Student: The target is ribonuclease P protein component from Actinomycetota, or possibly one domain of it: MPVKPRTRAGSGRTLIGSSDISRVLREGSRRTGRVLVVYAFPSGRTTRAGYASPRSIGGAVARNRVRRLMREAWRAVQGSVREGFDVMIVGRPEVRGASLDEVATDLERLLEEAGVTA

The starting nanobody, numbered sequentially along its chain, is: QVQLQESGGGLVQAGGSLRLSCTASGRTSRIKHAGWFRQAPGKDREFVAAINLIDGSTDNAGSVKGRFTISRDNAKNTVYLQMNSLKPEDTAVYYCAAGHRNAGRSESYYLYWGQGTQVTVSS

Structure prediction before any mutation:
């Protein structure tokens, strides 16, 4: 699956850098949920999250909305997240019809399965 | 992190009543809603009822409206499903579910699930 996440400078908790992102996608554990796929890689440093909206989700407006939704879901669950991980959160097409609560619930389940939550 | 245990299922004649219970254990402080789903043989699991554990508001599927009542006892970490006027078509495995956010009719709102309890309604 070709995934081209948007990279940007941020608070230091955003996964940035194409090599770091590529490593997570290639070498991280992969967990598939109802509306998301989560990749997690043990980095040994402050946990960071990145967000990707594949073309299968739709056009640019839809993909941007989905990335925003996934960032909001991460914010809702990050209080229980352990340090030491690089995490990539990838939207499945089903995420278009999902509410914030549904996305955050799926994300929390996947992070727990990946051992990322405390 | 959270375990849900259903009880109260069994065999009952049409027109009868049963009360199901669902008790949560483990890290229950973040549970904000609970619900009941059911699955009849050969069918998809379907929504029955949900309750917001903070304000007590409820939502019932149309097929059970007026016959089933979901309620809570927050002190006991327990929710109930009172089932009255039971019909053979209510025969199913009933599952308790819970989550950390707002309730909804889709399974996607629920993070934790019980093992299910059988309800059989005979003619």
């Amino acid at each position: 699956m070709p995934v081209k996440p948007r990279t940007r400078a941020g608070s230091g908790r955003t996964l940035i850098g194409s090599s770091d992102i590529s490593r997570v996608l290639r070498e991280g554990s992969r967990r598939t949920g109802r509306v998301l796929v989560v990749y997690a890689f043990p980095s040994g440093r402050t946990t960071r999250a990145g967000y990707a909206s594949p073309r299968s989700i739709g056009g640019a407006v839809a993909r941007n909305r989905v990335r925003r939704l996934m960032r909001e879901a991460w914010r809702a669950v990050q209080g229980s997240v352990r340090e030491g991980f690089d995490v990539m959160i990838v939207g499945r097409p089903e995420v278009r019809g999902a509410s914030l609560d549904e996305v955050a619930t799926d994300l929390e389940r996947l992070l727990e399965e990946a051992g990322v939550t405390a | 992190q959270v375990q849900l245990q259903e009880s109260g299922g069994g065999l009952v004649q049409a027109g009868g009543s049963l009360r199901l219970s669902c008790t949560a254990s483990g890290r229950t402080s973040r549970i904000k809603h609970a619900g009941w789903f059911r699955q009849a043989p050969g069918k998809d699991r379907e929504f029955v009822a949900a309750i917001n554990l903070i304000d007590g508001s409820t939502d019932n599927a149309g097929s059970v409206k007026g016959r089933f009542t979901i309620s809570r006892d927050n002190a006991k970490n327990t929710v109930y499903l009172q089932m009255n006027s039971l019909k053979p078509e209510d025969t199913a495995v009933y599952y308790c579910a819970a989550g950390h956010r707002n309730a909804g009719r889709s399974e996607s709102y629920y993070l934790y699930w019980g093992q299910g309890t059988q309800v059989t309604v005979s003619s």

Tutor: All structures and binding effects we discuss are computed, not measured.

Student: What does Ser108Tyr/Tyr109Phe do to the binder's CDR3?

Tutor: Ser108 hydrogen-bonds to and rests against target Glu102. Tyr109 hydrogen-bonds to target Ser99 and lies against Asp101 and Glu102. With both mutated, predicted binding is much weaker. The new tyrosine touches target Arg34 and Glu102, and the phenylalanine keeps the old packing, but both original hydrogen bonds disappear, although binder Ser106 gains one to Glu102. A bulky ring may fit poorly at 108, but neither mutation is isolated.

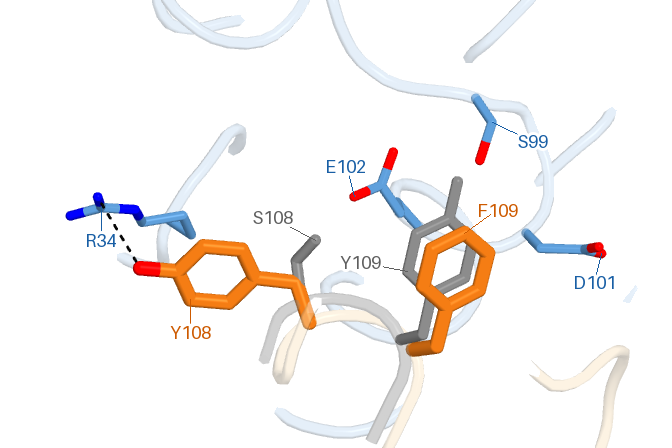
Ser108Tyr/Tyr109Phe beside target Arg34, Ser99, Asp101 and Glu102, with old side chains gray, new ones orange and target residues blue. Dashes in these pictures mark polar contacts in a single prediction; only those that persist from model to model count as bonds in the text.

Student: And His33Tyr, in CDR1?

Tutor: Binder His33 has no consistent contact with the target. The variant underperforms badly in silico and cannot be placed reliably on the target. The contacts don't explain this; perhaps the larger ring disturbs the binder's own loops.

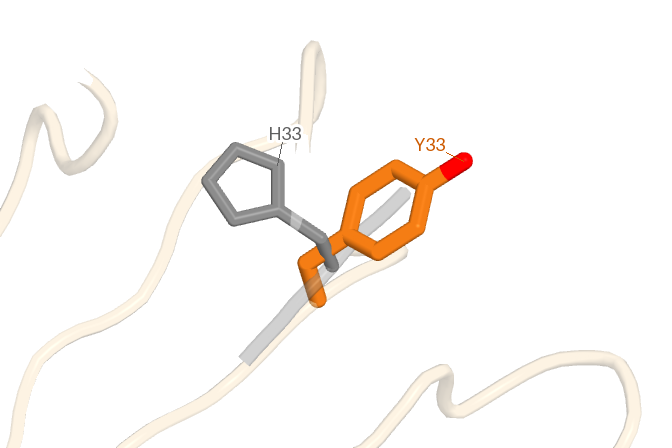
His33Tyr, with no target residue near enough to draw.

Student: How does Asn102Ser/Leu111Arg compare?

Tutor: Binder Asn102 touches and hydrogen-bonds to target Asp101, while Leu111 sits against target Thr105, Glu108 and Arg109. The modelled interaction gets weaker. Serine still hydrogen-bonds to Asp101, and arginine forms a salt bridge with target Glu112, but of leucine's packing partners only Arg109 remains. Binder Arg27 also loses its hydrogen bond to the backbone of target Ala118. The new charge pair may not repay the lost fit, though either mutation could be responsible.

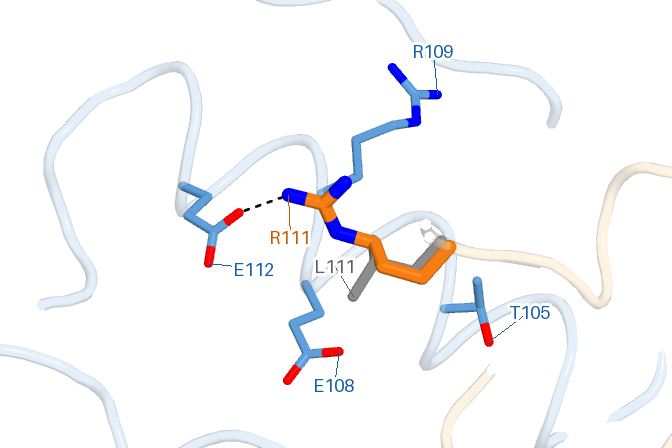
Leu111Arg with target Thr105, Glu108, Arg109 and Glu112.

Student: What about Arg101Asn?

Tutor: Binder Arg101, in CDR3, lies against target Asp101 and Ala104, hydrogen-bonds to Thr105 and makes a salt bridge with Glu108. The mutation is predicted to be severely damaging, leaving no dependable binding pose. Asparagine can hydrogen-bond, but it probably lacks the reach and positive charge that this acidic stretch of helix calls for.

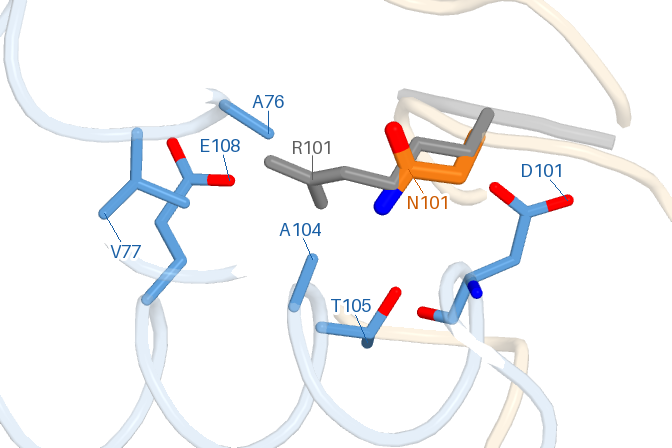
Arg101Asn overlaid near target Asp101, Ala104, Thr105 and Glu108.

Student: Suppose we take Ser106Leu/Tyr109Trp.

Tutor: Binder Ser106 only grazes target Glu102, and Tyr109 has its contacts with target Ser99, Asp101 and Glu102. The modelled interface deteriorates sharply, and the binder's placement becomes uncertain. Both replacements are larger and more hydrophobic, which may suit this acidic patch poorly, but their effects can't be separated.

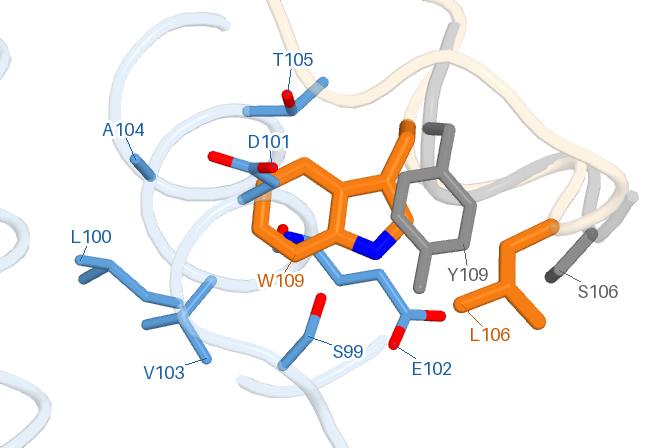
Ser106Leu/Tyr109Trp overlaid near target Ser99, Asp101 and Glu102.

Student: How does Leu111Val fare?

Tutor: The binder's leucine rests on target Thr105, Glu108 and Arg109. Predicted binding is far weaker with valine, and no convincing pose emerges. Valine is hydrophobic too, but it is shorter and branches nearer the backbone, so it may not reach the helix surface. Charged residues such as glutamate and arginine have nonpolar stems that a leucine can cover.

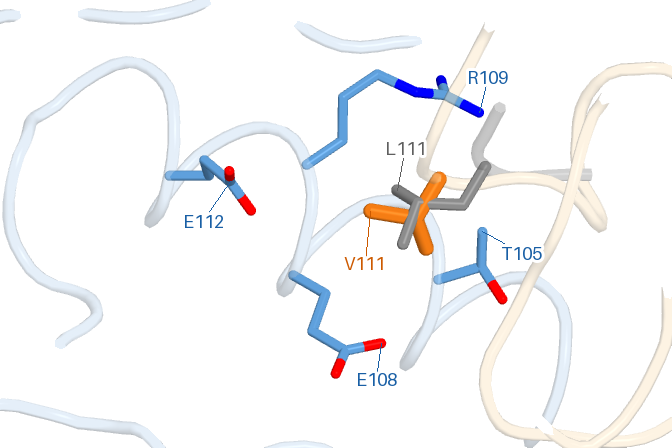
Leu111Val with target Thr105, Glu108, Arg109 and Glu112.

Student: And its neighbour, with Tyr110Gln?

Tutor: Binder Tyr110 hydrogen-bonds through its backbone to target Arg109. This variant underperforms by a wide margin in silico, with no trustworthy docking arrangement. Glutamine could offer the same backbone bond, so that contact is no explanation. The ring might instead support the shape of CDR3.

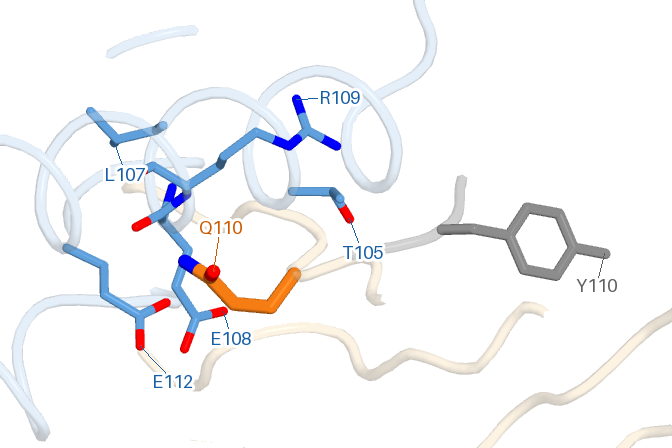
Tyr110Gln overlaid near target Thr105, Glu108, Arg109 and Glu112.

Student: What happens with Asn102Gly?

Tutor: Binder Asn102 leans on target Asp101 and hydrogen-bonds to it. With glycine the modelled interaction gets much weaker, and the pose is unresolved. The side-chain contact is necessarily gone, but glycine also frees the backbone, so a floppier loop next to binder Arg101 is a plausible cause.

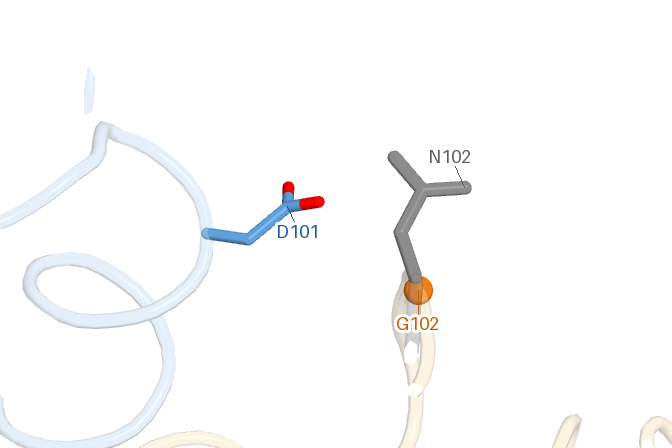
Asn102Gly beside target Asp101.

Student: What does Arg30Asp do in CDR1?

Tutor: Binder Arg30 forms a salt bridge with target Glu108. Reversing its charge is predicted to be highly damaging, and the binder has no well-defined position. Aspartate is much shorter and would bring negative charge toward an acidic surface, so lost reach and repulsion may both contribute.

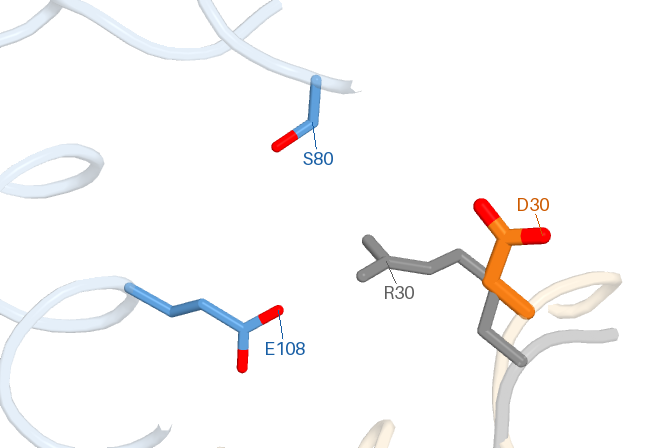
Arg30Asp with target Ser80 and Glu108.

Student: How about Arg101Ala?

Tutor: This is the binder arginine that spans target Asp101, Ala104, Thr105 and Glu108. The modelled interface deteriorates greatly, and no reliable complex is predicted. A methyl group supplies neither the long packing surface nor the charged tip, which fits the reading of the asparagine variant.

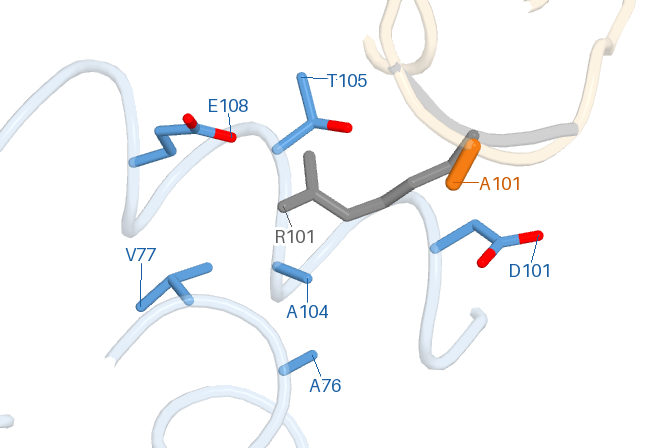
Arg101Ala overlaid near target Asp101, Ala104, Thr105 and Glu108.

Student: And Tyr109Ser on its own?

Tutor: Binder Tyr109 hydrogen-bonds to target Ser99 and covers Asp101 and Glu102. Predicted binding is much weaker, with the pose left in doubt. Serine retains a hydroxyl, but on a far shorter side chain, and it probably offers too little to pack against the start of the target helix.

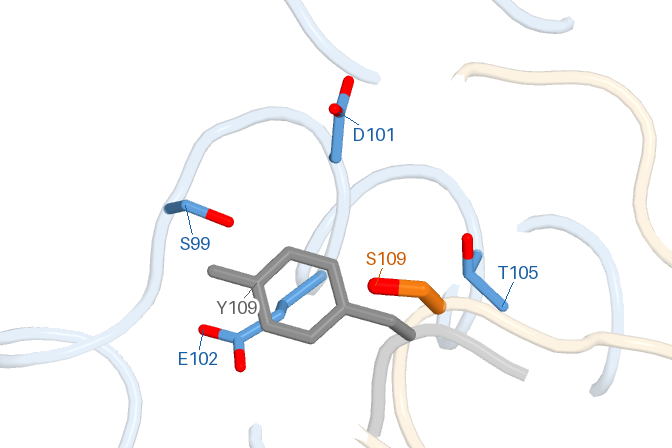
Tyr109Ser with target Ser99, Asp101, Glu102 and Thr105.

Student: What comes of Asn102Thr/Tyr109Pro?

Tutor: Both binder residues touch target Asp101. Asn102 also hydrogen-bonds to it, and Tyr109 reaches Ser99 and Glu102. The pair outperforms the starting design in silico and becomes the running best. Threonine has no lasting target contact, and proline simply rests on Asp101.

Other contacts shift. Binder Arg30 gives up its salt bridge with target Glu108 to touch Ser80 and hydrogen-bond to the backbone of Gly79. Binder Gln1 gains a backbone hydrogen bond to target Glu112, while binder His100 and Arg27 lose their bonds to Glu108 and Ala118, respectively.

Proline and threonine both restrict the backbone, so they may hold CDR3 in a favorable shape, though neither can be credited alone. The old hydrogen bonds at 102 and 109 appear dispensable here, so their loss is unlikely to explain the earlier variants fully.

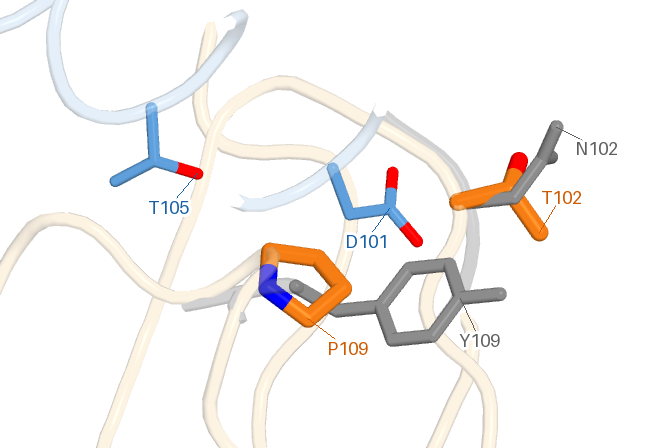
Asn102Thr/Tyr109Pro overlaid with target Asp101 and Thr105.

Student: With those mutations carried forward, what does Arg101Thr do?

Tutor: Binder Arg101 now lies against target Ala76, Ala104 and Glu108, forms salt bridges with Asp101 and Glu108, and hydrogen-bonds to Thr105. The variant falls far behind the running best in silico and lacks a credible pose. A short, neutral threonine presumably cannot link acidic residues two helical turns apart.

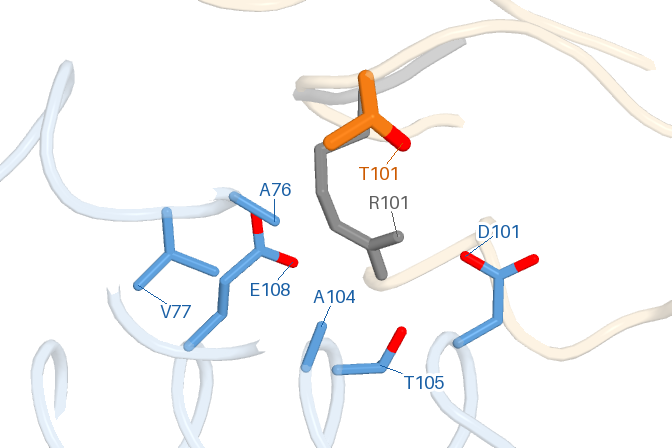
Arg101Thr overlaid near target Ala76, Asp101, Ala104, Thr105 and Glu108.

Student: What about Ser108Ala?

Tutor: In the running best, binder Ser108 sits against target Asp101 and Glu102, and its backbone hydrogen-bonds to Thr105. The mutation is predicted to be advantageous, so this variant becomes the running best. Alanine keeps the same contacts, which leaves the gain unexplained by them. The serine hydroxyl no longer has its original bond to Glu102, so removing it may avoid burying an unpaired polar group while keeping the side chain small.

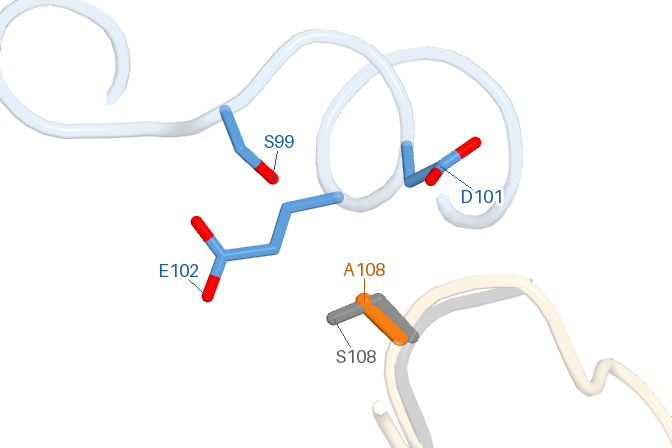
Ser108Ala with target Ser99, Asp101 and Glu102.

Student: On that background, how does Arg27Ile/Tyr112Asp fare?

Tutor: Binder Arg27, in CDR1, again hydrogen-bonds to the backbone of target Ala118 in the running best. Binder Tyr112, in CDR3, touches and hydrogen-bonds to target Glu112. The modelled interaction gets far weaker, and the binder finds no settled placement. Isoleucine's side chain cannot hydrogen-bond, and aspartate would put like charges together at Glu112. Either could matter, although the Arg27 bond has already come and gone between designs.

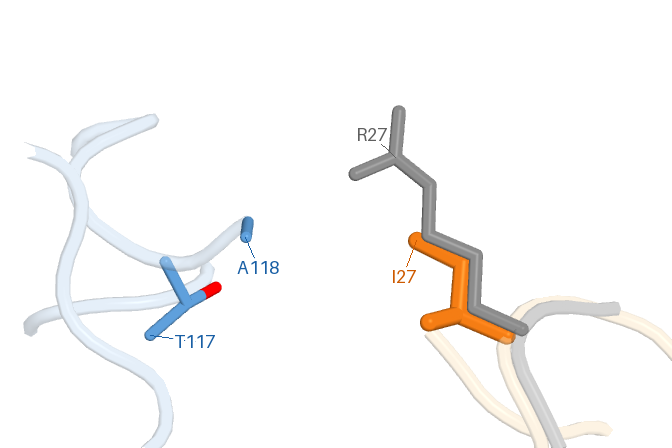
Arg27Ile overlaid near target Thr117 and Ala118.

Student: And Arg101Thr with alanine now at 108?

Tutor: Binder Arg101 touches target Ala76 and Ala104, keeps its salt bridges with Asp101 and Glu108, and hydrogen-bonds to Thr105 and the Asp101 backbone. Threonine is again predicted to be severely damaging, without a dependable pose. The need for length and charge seems to hold in this background too.

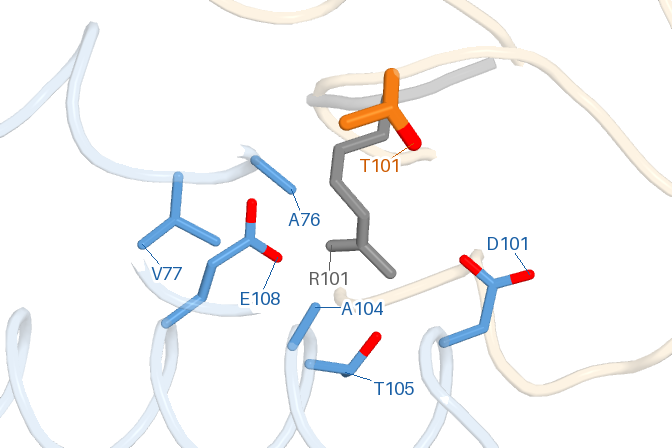
Arg101Thr overlaid near target Ala76, Val77, Asp101, Ala104, Thr105 and Glu108.

Student: What does Arg30Phe do?

Tutor: Binder Arg30 rests on target Ser80 and hydrogen-bonds to the backbone of Gly79. The modelled interface deteriorates drastically, and the pose becomes unreliable. Phenylalanine offers bulk but no side-chain hydrogen-bond donor. Taken with the aspartate variant, this suggests that the position needs a long, positively charged donor, whichever partner it reaches.

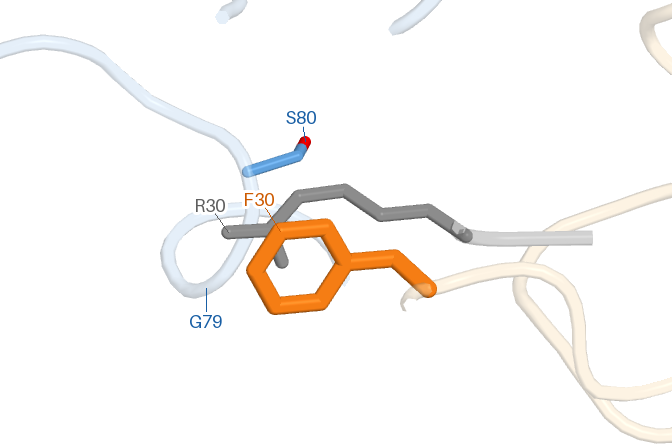
Arg30Phe with target Gly79 and Ser80.

Student: Which design is best overall?

Tutor: The one carrying Asn102Thr/Ser108Ala/Tyr109Pro. Its predicted binding is much stronger than that of the start, and its interface is modelled with confidence.

Its sequence is: QVQLQESGGGLVQAGGSLRLSCTASGRTSRIKHAGWFRQAPGKDREFVAAINLIDGSTDNAGSVKGRFTISRDNAKNTVYLQMNSLKPEDTAVYYCAAGHRTAGRSEAPYLYWGQGTQVTVSS

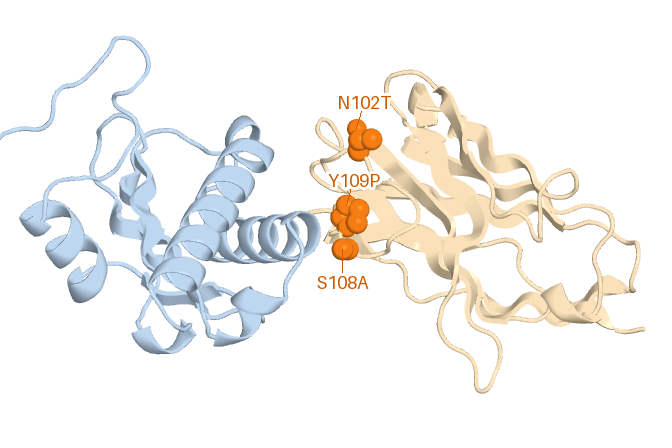
The whole final complex, with the target pale blue, the binder pale orange and the side chains that differ from the start as orange spheres.

Student: So what does this target want from a binder?

Tutor: The predictions favor a binder fitted to the largely acidic helix face from target Asp101 to Glu112. At its centre they favor arginine at binder position 101, long enough to pack on target Ala76 and Ala104 while engaging Asp101, Thr105 and Glu108. They also favor binder Arg30 reaching target Gly79 and Ser80, and binder Leu111 covering target Thr105 and Arg109.

Near target Asp101 and Glu102, they prefer compact binder residues: alanine at 108, and proline at 109 together with threonine at 102. Binder Tyr112 and Arg27 are worth keeping for their bonds to target Glu112 and Ala118, though they are only tested together. So are binder His33 and Tyr110, possibly for loop support.

The predictions argue against short, neutral replacements for binder Arg101, acidic or aromatic ones for Arg30, valine at 111, glycine at 102 and serine at 109. Added bulk across binder positions 106 to 109 also looks unfavorable, though that evidence comes from paired mutations.